# Designing a minibinder against a baseplate wedge protein

Our target is a baseplate wedge protein: MIAPNDTRNWQVSMDDPAAIVEGVDDIVQSINIILTTIPGSDPLRPEFGSNVYQYLDKPLPSVLGKIIYEATTAIGRWEKRLDVTRISASRNDAAHTVFKIEGTVVGSAEQITITTII

We start from this minibinder: SEEEREELIKKIKELFEKLKKEESPKDIDAEDLNNLIDIVIEVYGENISPKELKEIGKFKEEPEEGELEELKKKVLDIIEDVLKRNQ

In silico complex, binder last:
């Protein structure tokens, strides 16, 4: 039981399951923004984003390695809160690209799996 | 196609052996290494770990001069490991 007068912020954050869920939701949002932003489209951060867009209109078997490379390196560069351990890509019925991203939240022993669609 | 994949694998082996023969990282042609990387990513990209892909990315993003020679060696070591485990 945590004492009610303990005001250290890290203790509240570590004991709050809702804050942990909100943190993962922030990471998922960040990854989606990274993967969907074309580098150069944000003049304040001209290198921000990924080159995934170059492959979205191509048959996935022909670009699978390239799209995995672009997603992996962009996430690693711009989302430091997740240590990505595996990433794969597929296409759904609507021809959207679906990334399955496995990783560990930095500062946690917990492995998570994220699915993002672009 | 399977025929295109086998041709790319042959190119990978030829380029890797050419670059591996260089005694010094300074002598490793950066353009040849970049071409090798592109083919390796195309053929094996989903089978390369995220840590390995990040190191490859550092090379492709034009590292500082002091880092270039070390990254060439690291990337060749990564490619060698990828080839060994995907025989």
């Amino acid at each position: 039981m945590i004492a009610p007068n303990d005001t250290r912020n890290w203790q509240v954050s570590m004991d709050d399951p809702a804050a942990i869920v909100e943190g993962v939701d922030d990471i998922v949002q960040s990854i989606n923004i990274i993967l969907t932003t074309i580098p150069g489209s944000d003049p304040l951060r001209p290198e921000f984003g990924s080159n995934v867009y170059q492959y979205l209109d191509k048959p996935l078997p022909s670009v699978l390695g390239k799209i995995i490379y672009e997603a992996t390196t962009a996430i690693g560069r711009w989302e430091k809160r997740l240590d990505v351990t595996r990433i794969s890509a597929s296409r759904n019925d609507a021809a959207h690209t679906v990334f399955k991203i496995e990783g560990t939240v930095v500062g946690s022993a917990e492995q998570i799996t994220i699915t993002t669609i672009i | 196609s399977e025929e295109e994949r086998e041709e790319l694998i042959k190119k990978i082996k030829e380029l890797f052996e050419k670059l591996k023969k260089e005694e010094s990282p300074k002598d490793i042609d950066a353009e040849d290494l970049n071409n090798l990387i592109d083919i390796v990513i195309e053929v094996y990209g989903e089978n390369i770990s995220p840590k390995e892909l990040k190191e490859i990315g550092k090379f492709k993003e034009e590292p500082e001069e002091g880092e270039l020679e070390e990254l060439k060696k690291k990337v060749l070591d990564i490619i060698e490991d990828v080839l060994k485990r995907n025989q």

Every structure and outcome we discuss is a computed prediction, and none has been measured in an experiment.

Trial 1. Where E42A and G57S are made together, the binder's predicted affinity drops steeply. In the starting design, binder Glu42 lies against target Lys66 and forms a salt bridge with it, while binder Gly57 just brushes target Tyr69 and Thr73. Alanine gives up the charge, and serine may crowd a close approach between helices. But the variant cannot be placed reliably on the target, so we cannot tell which matters. We keep the starting design.

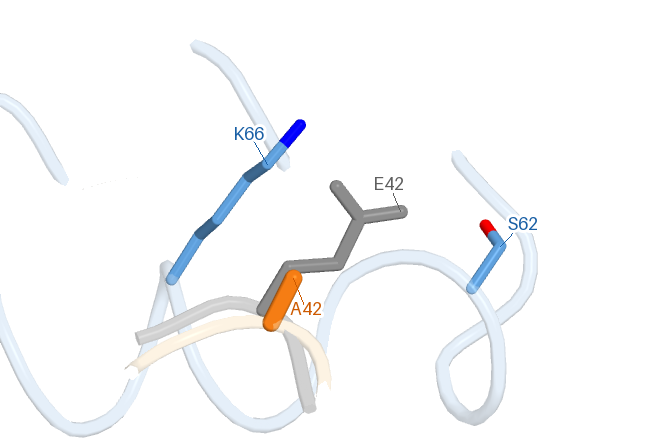
E42A is overlaid on the earlier pose near target Ser62 and Lys66, with the old side chain gray, the new one orange and target residues blue. In every panel, a dashed line is a polar contact in that particular model; only those that persist from model to model count as bonds in the text.

Trial 2. When L53A and G57W are modeled, the complex is strongly destabilized. Both sit in the binder's third helix. Leu53 rests on target Tyr69 and Thr72, whereas alanine reaches only Tyr69. The new tryptophan does meet target Thr73 and Arg77, but that apparently cannot make up for the lost packing, or its bulk causes trouble of its own.

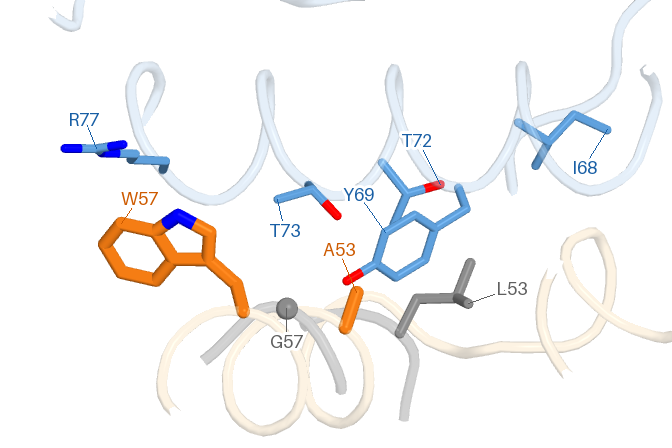
L53A and G57W are shown with target Tyr69, Thr72, Thr73 and Arg77.

Trial 3. The variant with P50I and K54Q is predicted to bind less avidly than the best design so far. Binder Pro50 sits against target Thr72, Val84 and Thr85, where a helix meets a strand, and isoleucine extends this to Arg86 and Ile87. Binder Lys54 grazes target Thr72, Gly76, Asp83 and Val84, while glutamine grazes only Thr72. The cost may lie in losing proline's rigidity, or a positive charge near that aspartate.

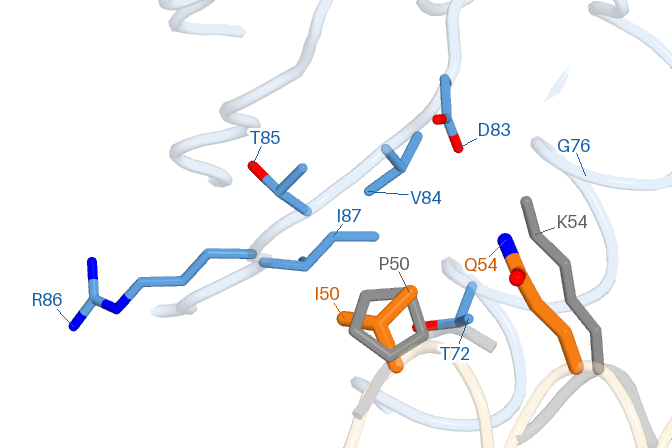
P50I and K54Q appear with target Thr72, Gly76 and the strand from Asp83 to Ile87.

Trial 4. I56Y, in the binder's third helix, is predicted to disfavor binding strongly. Either side chain makes only glancing contact with target Tyr69, but in the variant, binder Ile41 loses its contact with target Lys66. Perhaps the larger ring disturbs how the binder's helices sit together.

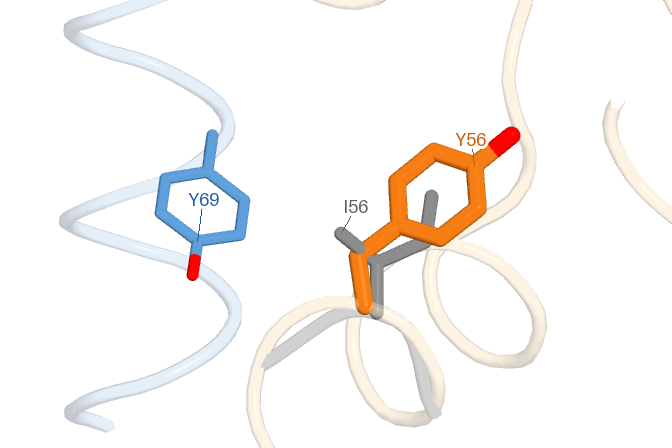
I56Y is shown beside target Tyr69.

Trial 5. For the variant with E42Q and E55L, predicted affinity rises relative to the best design so far. Binder Gln42 still lies against target Lys66, though without the salt bridge. Binder position 55 has no lasting contact with the target before or after, so the contacts do not explain the gain. Leucine may help the third helix hold its shape. We carry both substitutions forward.

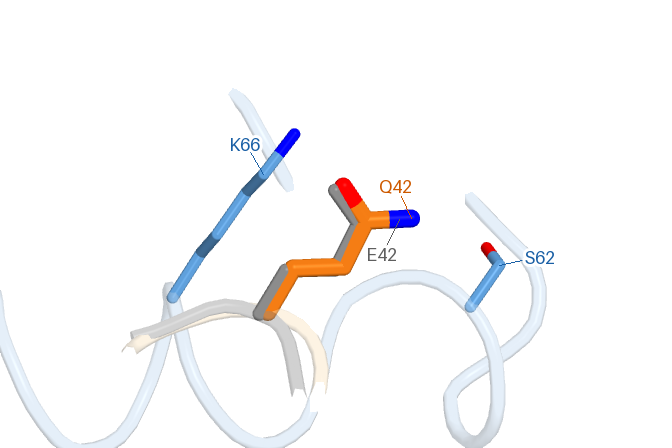
E42Q is shown with target Ser62 and Lys66.

Trial 6. Where K54R is made, the binder's computed affinity climbs. The lysine only skims the surface around target Asp83, while arginine forms a salt bridge with that residue. The charge is the same, so the likely advantage is geometry: arginine reaches farther, and its flat guanidinium group pairs well with a carboxylate. K54R joins the best design so far.

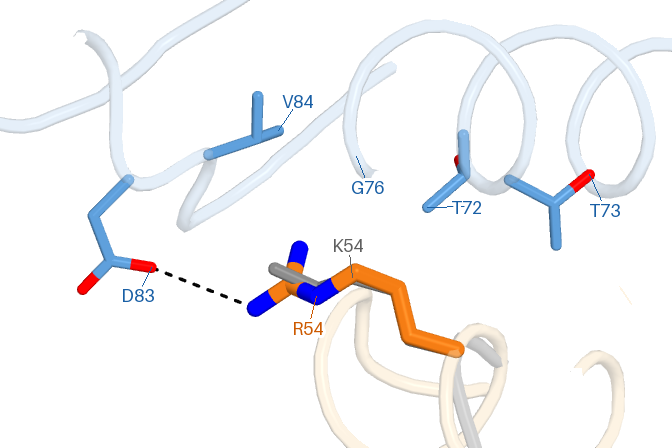
K54R appears with target Thr72, Gly76, Asp83 and Val84.

Trial 7. When I56K is modeled, the complex is severely destabilized. Binder Ile56 hardly meets target Tyr69, yet with lysine there, no dependable bound arrangement emerges. Since both a large ring and a charged chain do badly here, I infer that this isoleucine supports the binder's own hydrophobic packing.

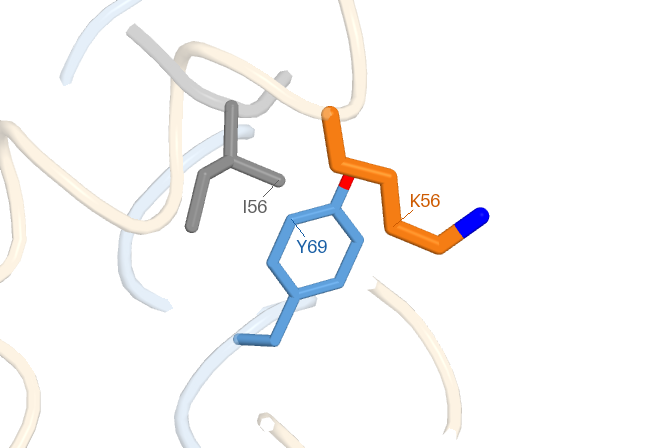
I56K is laid onto the earlier pose beside target Tyr69.

Trial 8. P50Q and L53F, within the binding region, are predicted to disfavor binding heavily. Binder Gln50 keeps proline's contacts, which now include target Arg86, and adds a hydrogen bond to target Thr72. Binder Phe53 touches target Ile68 as well as Tyr69 and Thr72, and binder Ile41 picks up target Gly65. These added contacts do not explain the loss, although larger side chains may fit this patch only with strain.

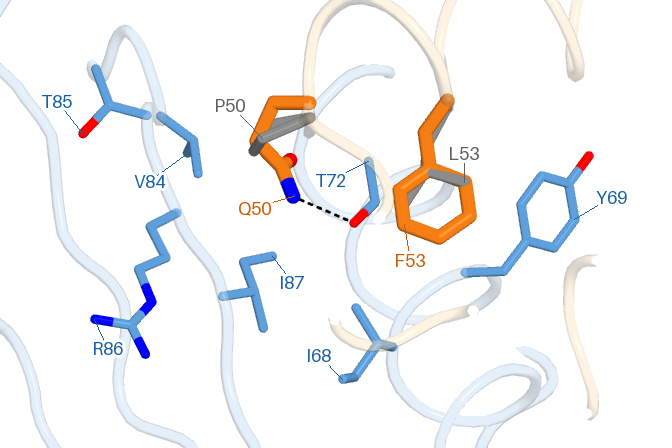
P50Q and L53F are shown with target Ile68, Tyr69, Thr72 and Val84 through Ile87.

Trial 9. For the variant with E46I and P50L, expected affinity falls far below that of the best design so far. Beforehand, Glu46 in the binder's loop leans on target Leu64, and binder Pro50 spans target Thr72 and the neighboring strand. Afterward, the binder's placement is too uncertain to read contacts from, and we cannot divide the blame between the substitutions.

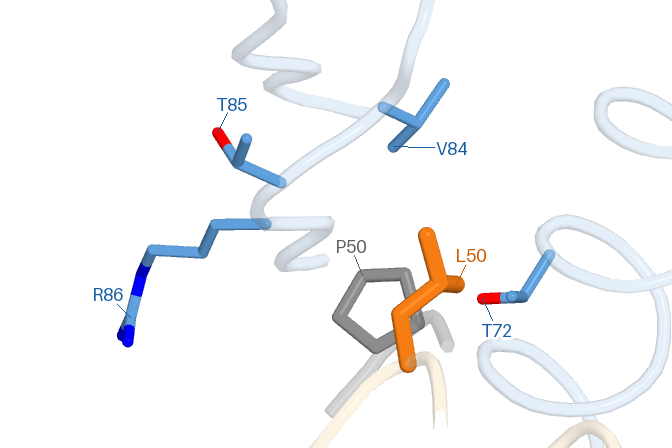
P50L is shown with target Thr72, Val84, Thr85 and Arg86.

Trial 10. Where E46R and L53K are made, predicted affinity plunges. The variant has no trustworthy pose, so we reason from the old contacts, binder Glu46 on target Leu64 and binder Leu53 on target Tyr69 and Thr72. Putting a charge where leucine packs is probably costly, because lysine would have to shed water. The charge reversal in the loop may contribute too.

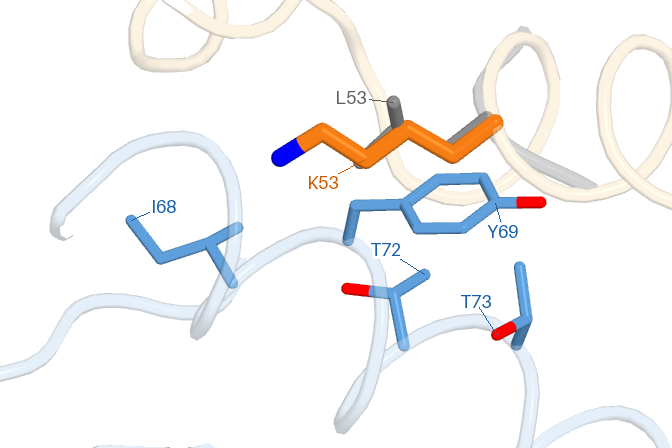
L53K is overlaid on the earlier pose with target Ile68, Tyr69, Thr72 and Thr73.

Trial 11. When L53I is modeled alone, the complex is greatly destabilized. Isoleucine meets target Tyr69 and Thr72 just as leucine does, so the contacts offer no explanation. The two are equal in size, but isoleucine branches closer to the backbone and suits a helix less well. That suggests shape matters here as well as hydrophobicity.

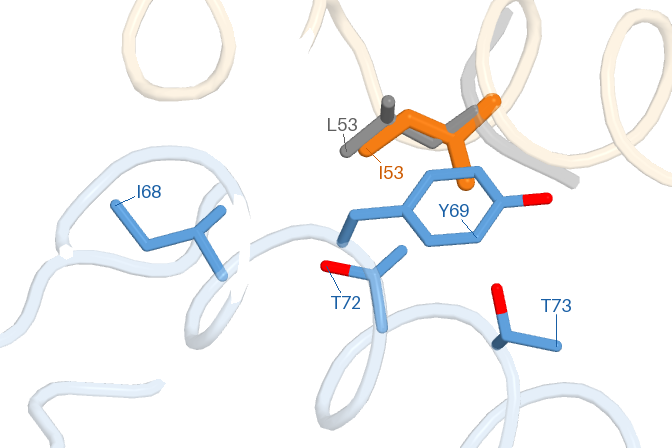
L53I appears with target Ile68, Tyr69, Thr72 and Thr73.

Trial 12. The E46Q variant is predicted to bind more avidly than the best design so far. Like glutamate, glutamine in this binder loop rests on target Leu64, and a neutral amide of similar shape is plausibly easier to hold against a hydrophobic side chain. Binder Lys60 loses its contact with target Tyr69, which therefore seems dispensable. We carry E46Q forward.

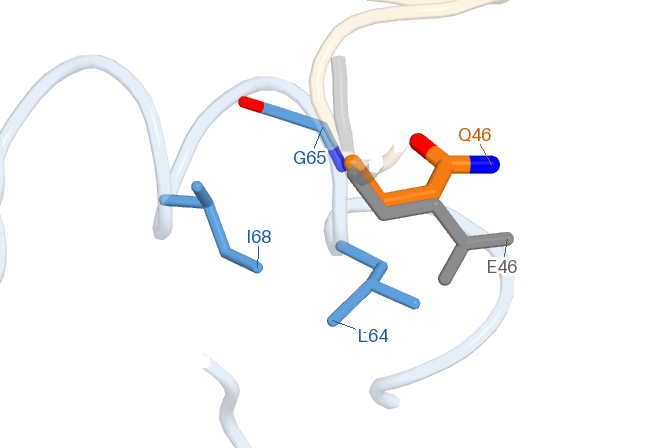
E46Q is shown with target Leu64, Gly65 and Ile68.

Trial 13. Q42E, which restores the binder's original glutamate, has a roughly neutral influence on predicted binding. Either residue lies against target Lys66, and the original salt bridge does not return. This hints that E55L contributed to the gain in trial 5, though the design has changed since then. We keep Gln42.

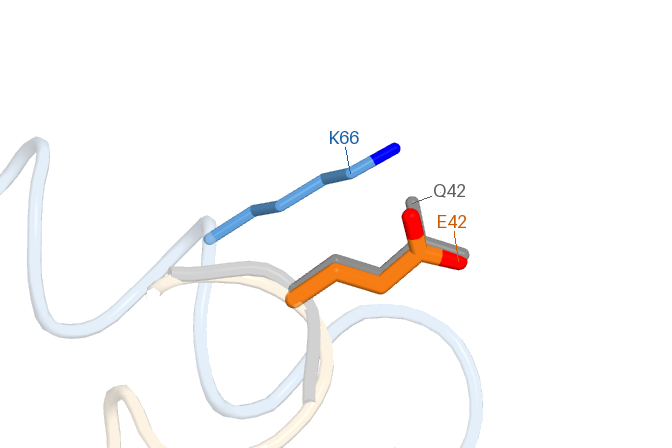
Q42E is shown beside target Lys66.

Trial 14. For the E61I variant, computed affinity falls relative to the best design so far. Glu61, in the binder's third helix, lightly touches target Arg77, while isoleucine brushes target Tyr69 instead. We may be giving up a weak electrostatic attraction without gaining any firm packing.

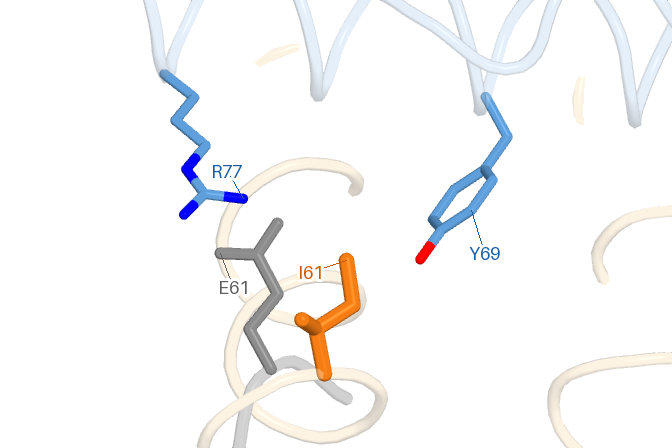
E61I appears with target Tyr69 and Arg77.

Trial 15. Where I41V and Q46P are made, predicted affinity declines. Binder Val41 keeps isoleucine's contacts with target Lys66 and Tyr69, and binder Pro46 adds target Gly65 and Ile68 to Leu64. Binder Ile56 and Arg54 settle against target Tyr69 and Gly76, respectively. However, binder Leu53 loses target Ile68, and Arg54 comes close to the positive charge of target Lys80. Those last changes may outweigh the gains, but we cannot assign them to either substitution.

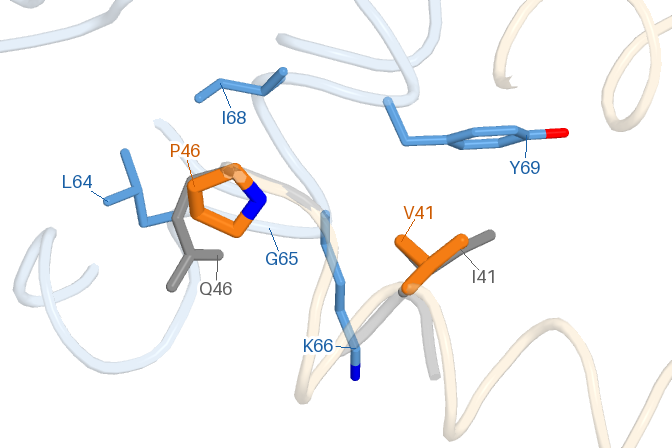
I41V and Q46P are shown with target Leu64, Gly65, Lys66, Ile68 and Tyr69.

Trial 16. When L53S is modeled, the complex is sharply destabilized. In the best design so far, binder Leu53 nestles against target Ile68, Tyr69 and Thr72, and the small, polar serine retains only Tyr69. Binder Gln46 picks up Ile68, but binder Pro50 loses target Thr85 and Arg86, and binder Arg54 loses its salt bridge to target Asp83. The leucine seems to seat its neighbors as well as itself.

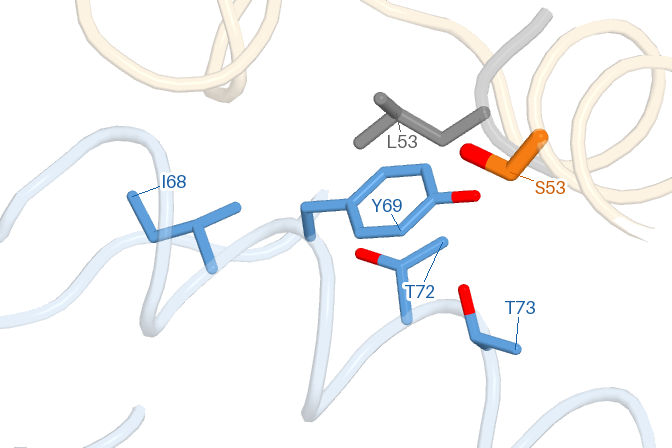
L53S is shown with target Ile68, Tyr69, Thr72 and Thr73.

Trial 17. The E61W variant is expected to bind far less avidly than the best design so far. Where glutamate grazes target Arg77, tryptophan lies on target Gly65, Lys66 and Tyr69, and the whole binder shifts. Binder Ile41 trades Lys66 and Tyr69 for Gly65, and binder Gln42 leaves Lys66. Binder Gln46 now reaches target Ser88, and binder Glu62 hydrogen bonds to target Tyr69. The ring appears to compete for a surface that the binder's second helix already uses.

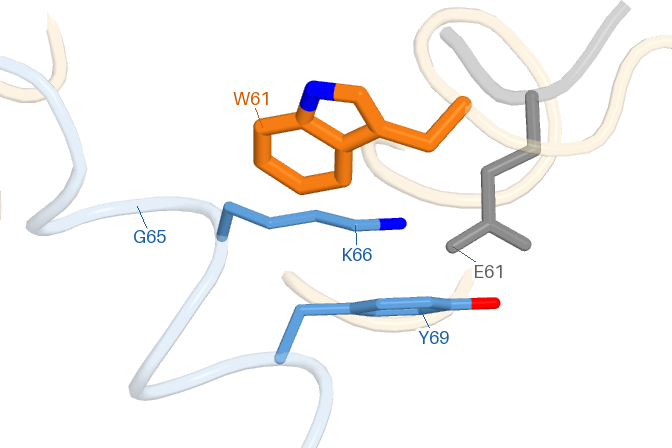
E61W is shown with target Gly65, Lys66 and Tyr69, with the old binder laid onto the new pose.

Trial 18. P50Y, within the binding region, is predicted to disfavor binding. Tyrosine keeps target Thr72 and Val84 but exchanges Thr85 and Arg86 for Ile87. Binder Leu53 loses target Ile68. Binder Arg54 gives up its salt bridge with target Asp83, instead lying against target Thr72 and Gly76 and hydrogen bonding to the glycine's backbone. The bulky ring probably nudges these neighbors out of better positions.

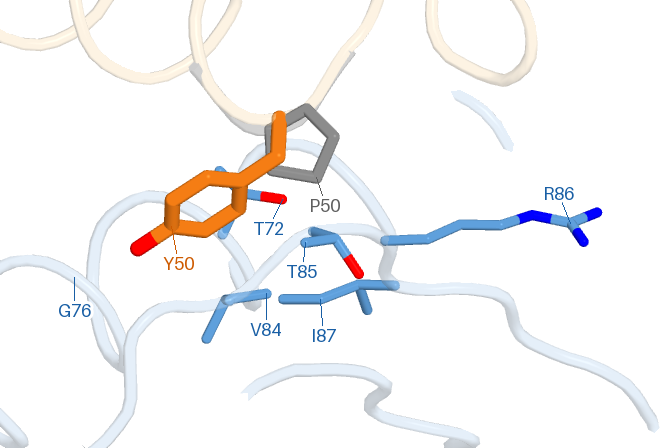
P50Y appears with target Thr72, Gly76 and Val84 through Ile87.

Trial 19. For the variant with I41Q and Q46T, predicted affinity falls steeply. Binder Ile41 had covered target Lys66 and Tyr69, and binder Gln46 target Leu64, but the variant finds no convincing pose. A polar amide may be a poor replacement for isoleucine, and threonine may be too short for the loop's contact. This trial cannot separate the two, and we keep neither.

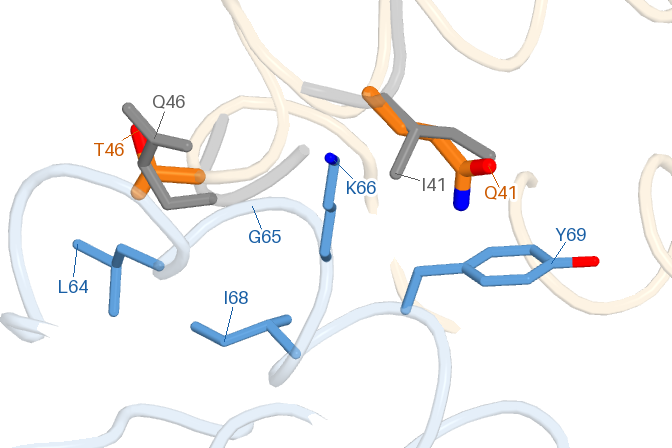
I41Q and Q46T are overlaid on the earlier pose with target Leu64, Gly65, Lys66, Ile68 and Tyr69.

The best design overall comes from trial 12 and carries E42Q, E46Q, K54R and E55L. It is predicted to bind far better than the starting design, and its interface is modeled with confidence.

Here is its sequence: SEEEREELIKKIKELFEKLKKEESPKDIDAEDLNNLIDIVIQVYGQNISPKELRLIGKFKEEPEEGELEELKKKVLDIIEDVLKRNQ

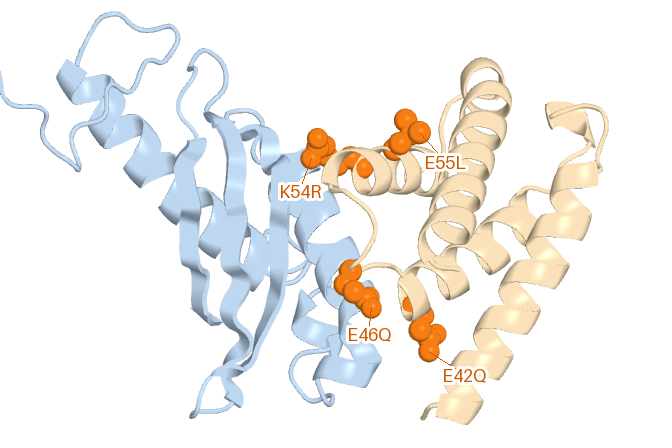
The whole final complex is shown with the target pale blue, the binder pale orange and the side chains that differ from the start as orange spheres.

So what does this target want from a binder? The predictions favor a close fit along the target helix from Leu64 to Thr72 and the adjoining strand from Asp83 to Arg86. At the center, they favor leucine at binder position 53, against target Ile68, Tyr69 and Thr72. Every variant that replaces it fares far worse, even with isoleucine. Beside it, they favor a compact proline at binder position 50, although only the tyrosine replacement is tested alone. At binder position 54 they favor arginine, which in the final design pairs with target Asp83 and hydrogen bonds to the backbone of target Val84.

Along the rest of the target helix, the predictions favor neutral glutamine at binder position 46, against target Leu64. They also support keeping binder Ile41 on target Lys66 and Tyr69, though it is only ever changed alongside another residue. Binder position 42 accepts glutamine or glutamate, and binder Leu55 is retained without a steady contact of its own.

Finally, the predictions argue against tyrosine or lysine in place of binder Ile56, and against bulky hydrophobic residues in place of binder Glu61, even though both sit at the fringe of the interface. Several variants touch new parts of the target and still fare worse, so what the predictions favor here is modest adjustment of reach and charge that leaves the central packing intact.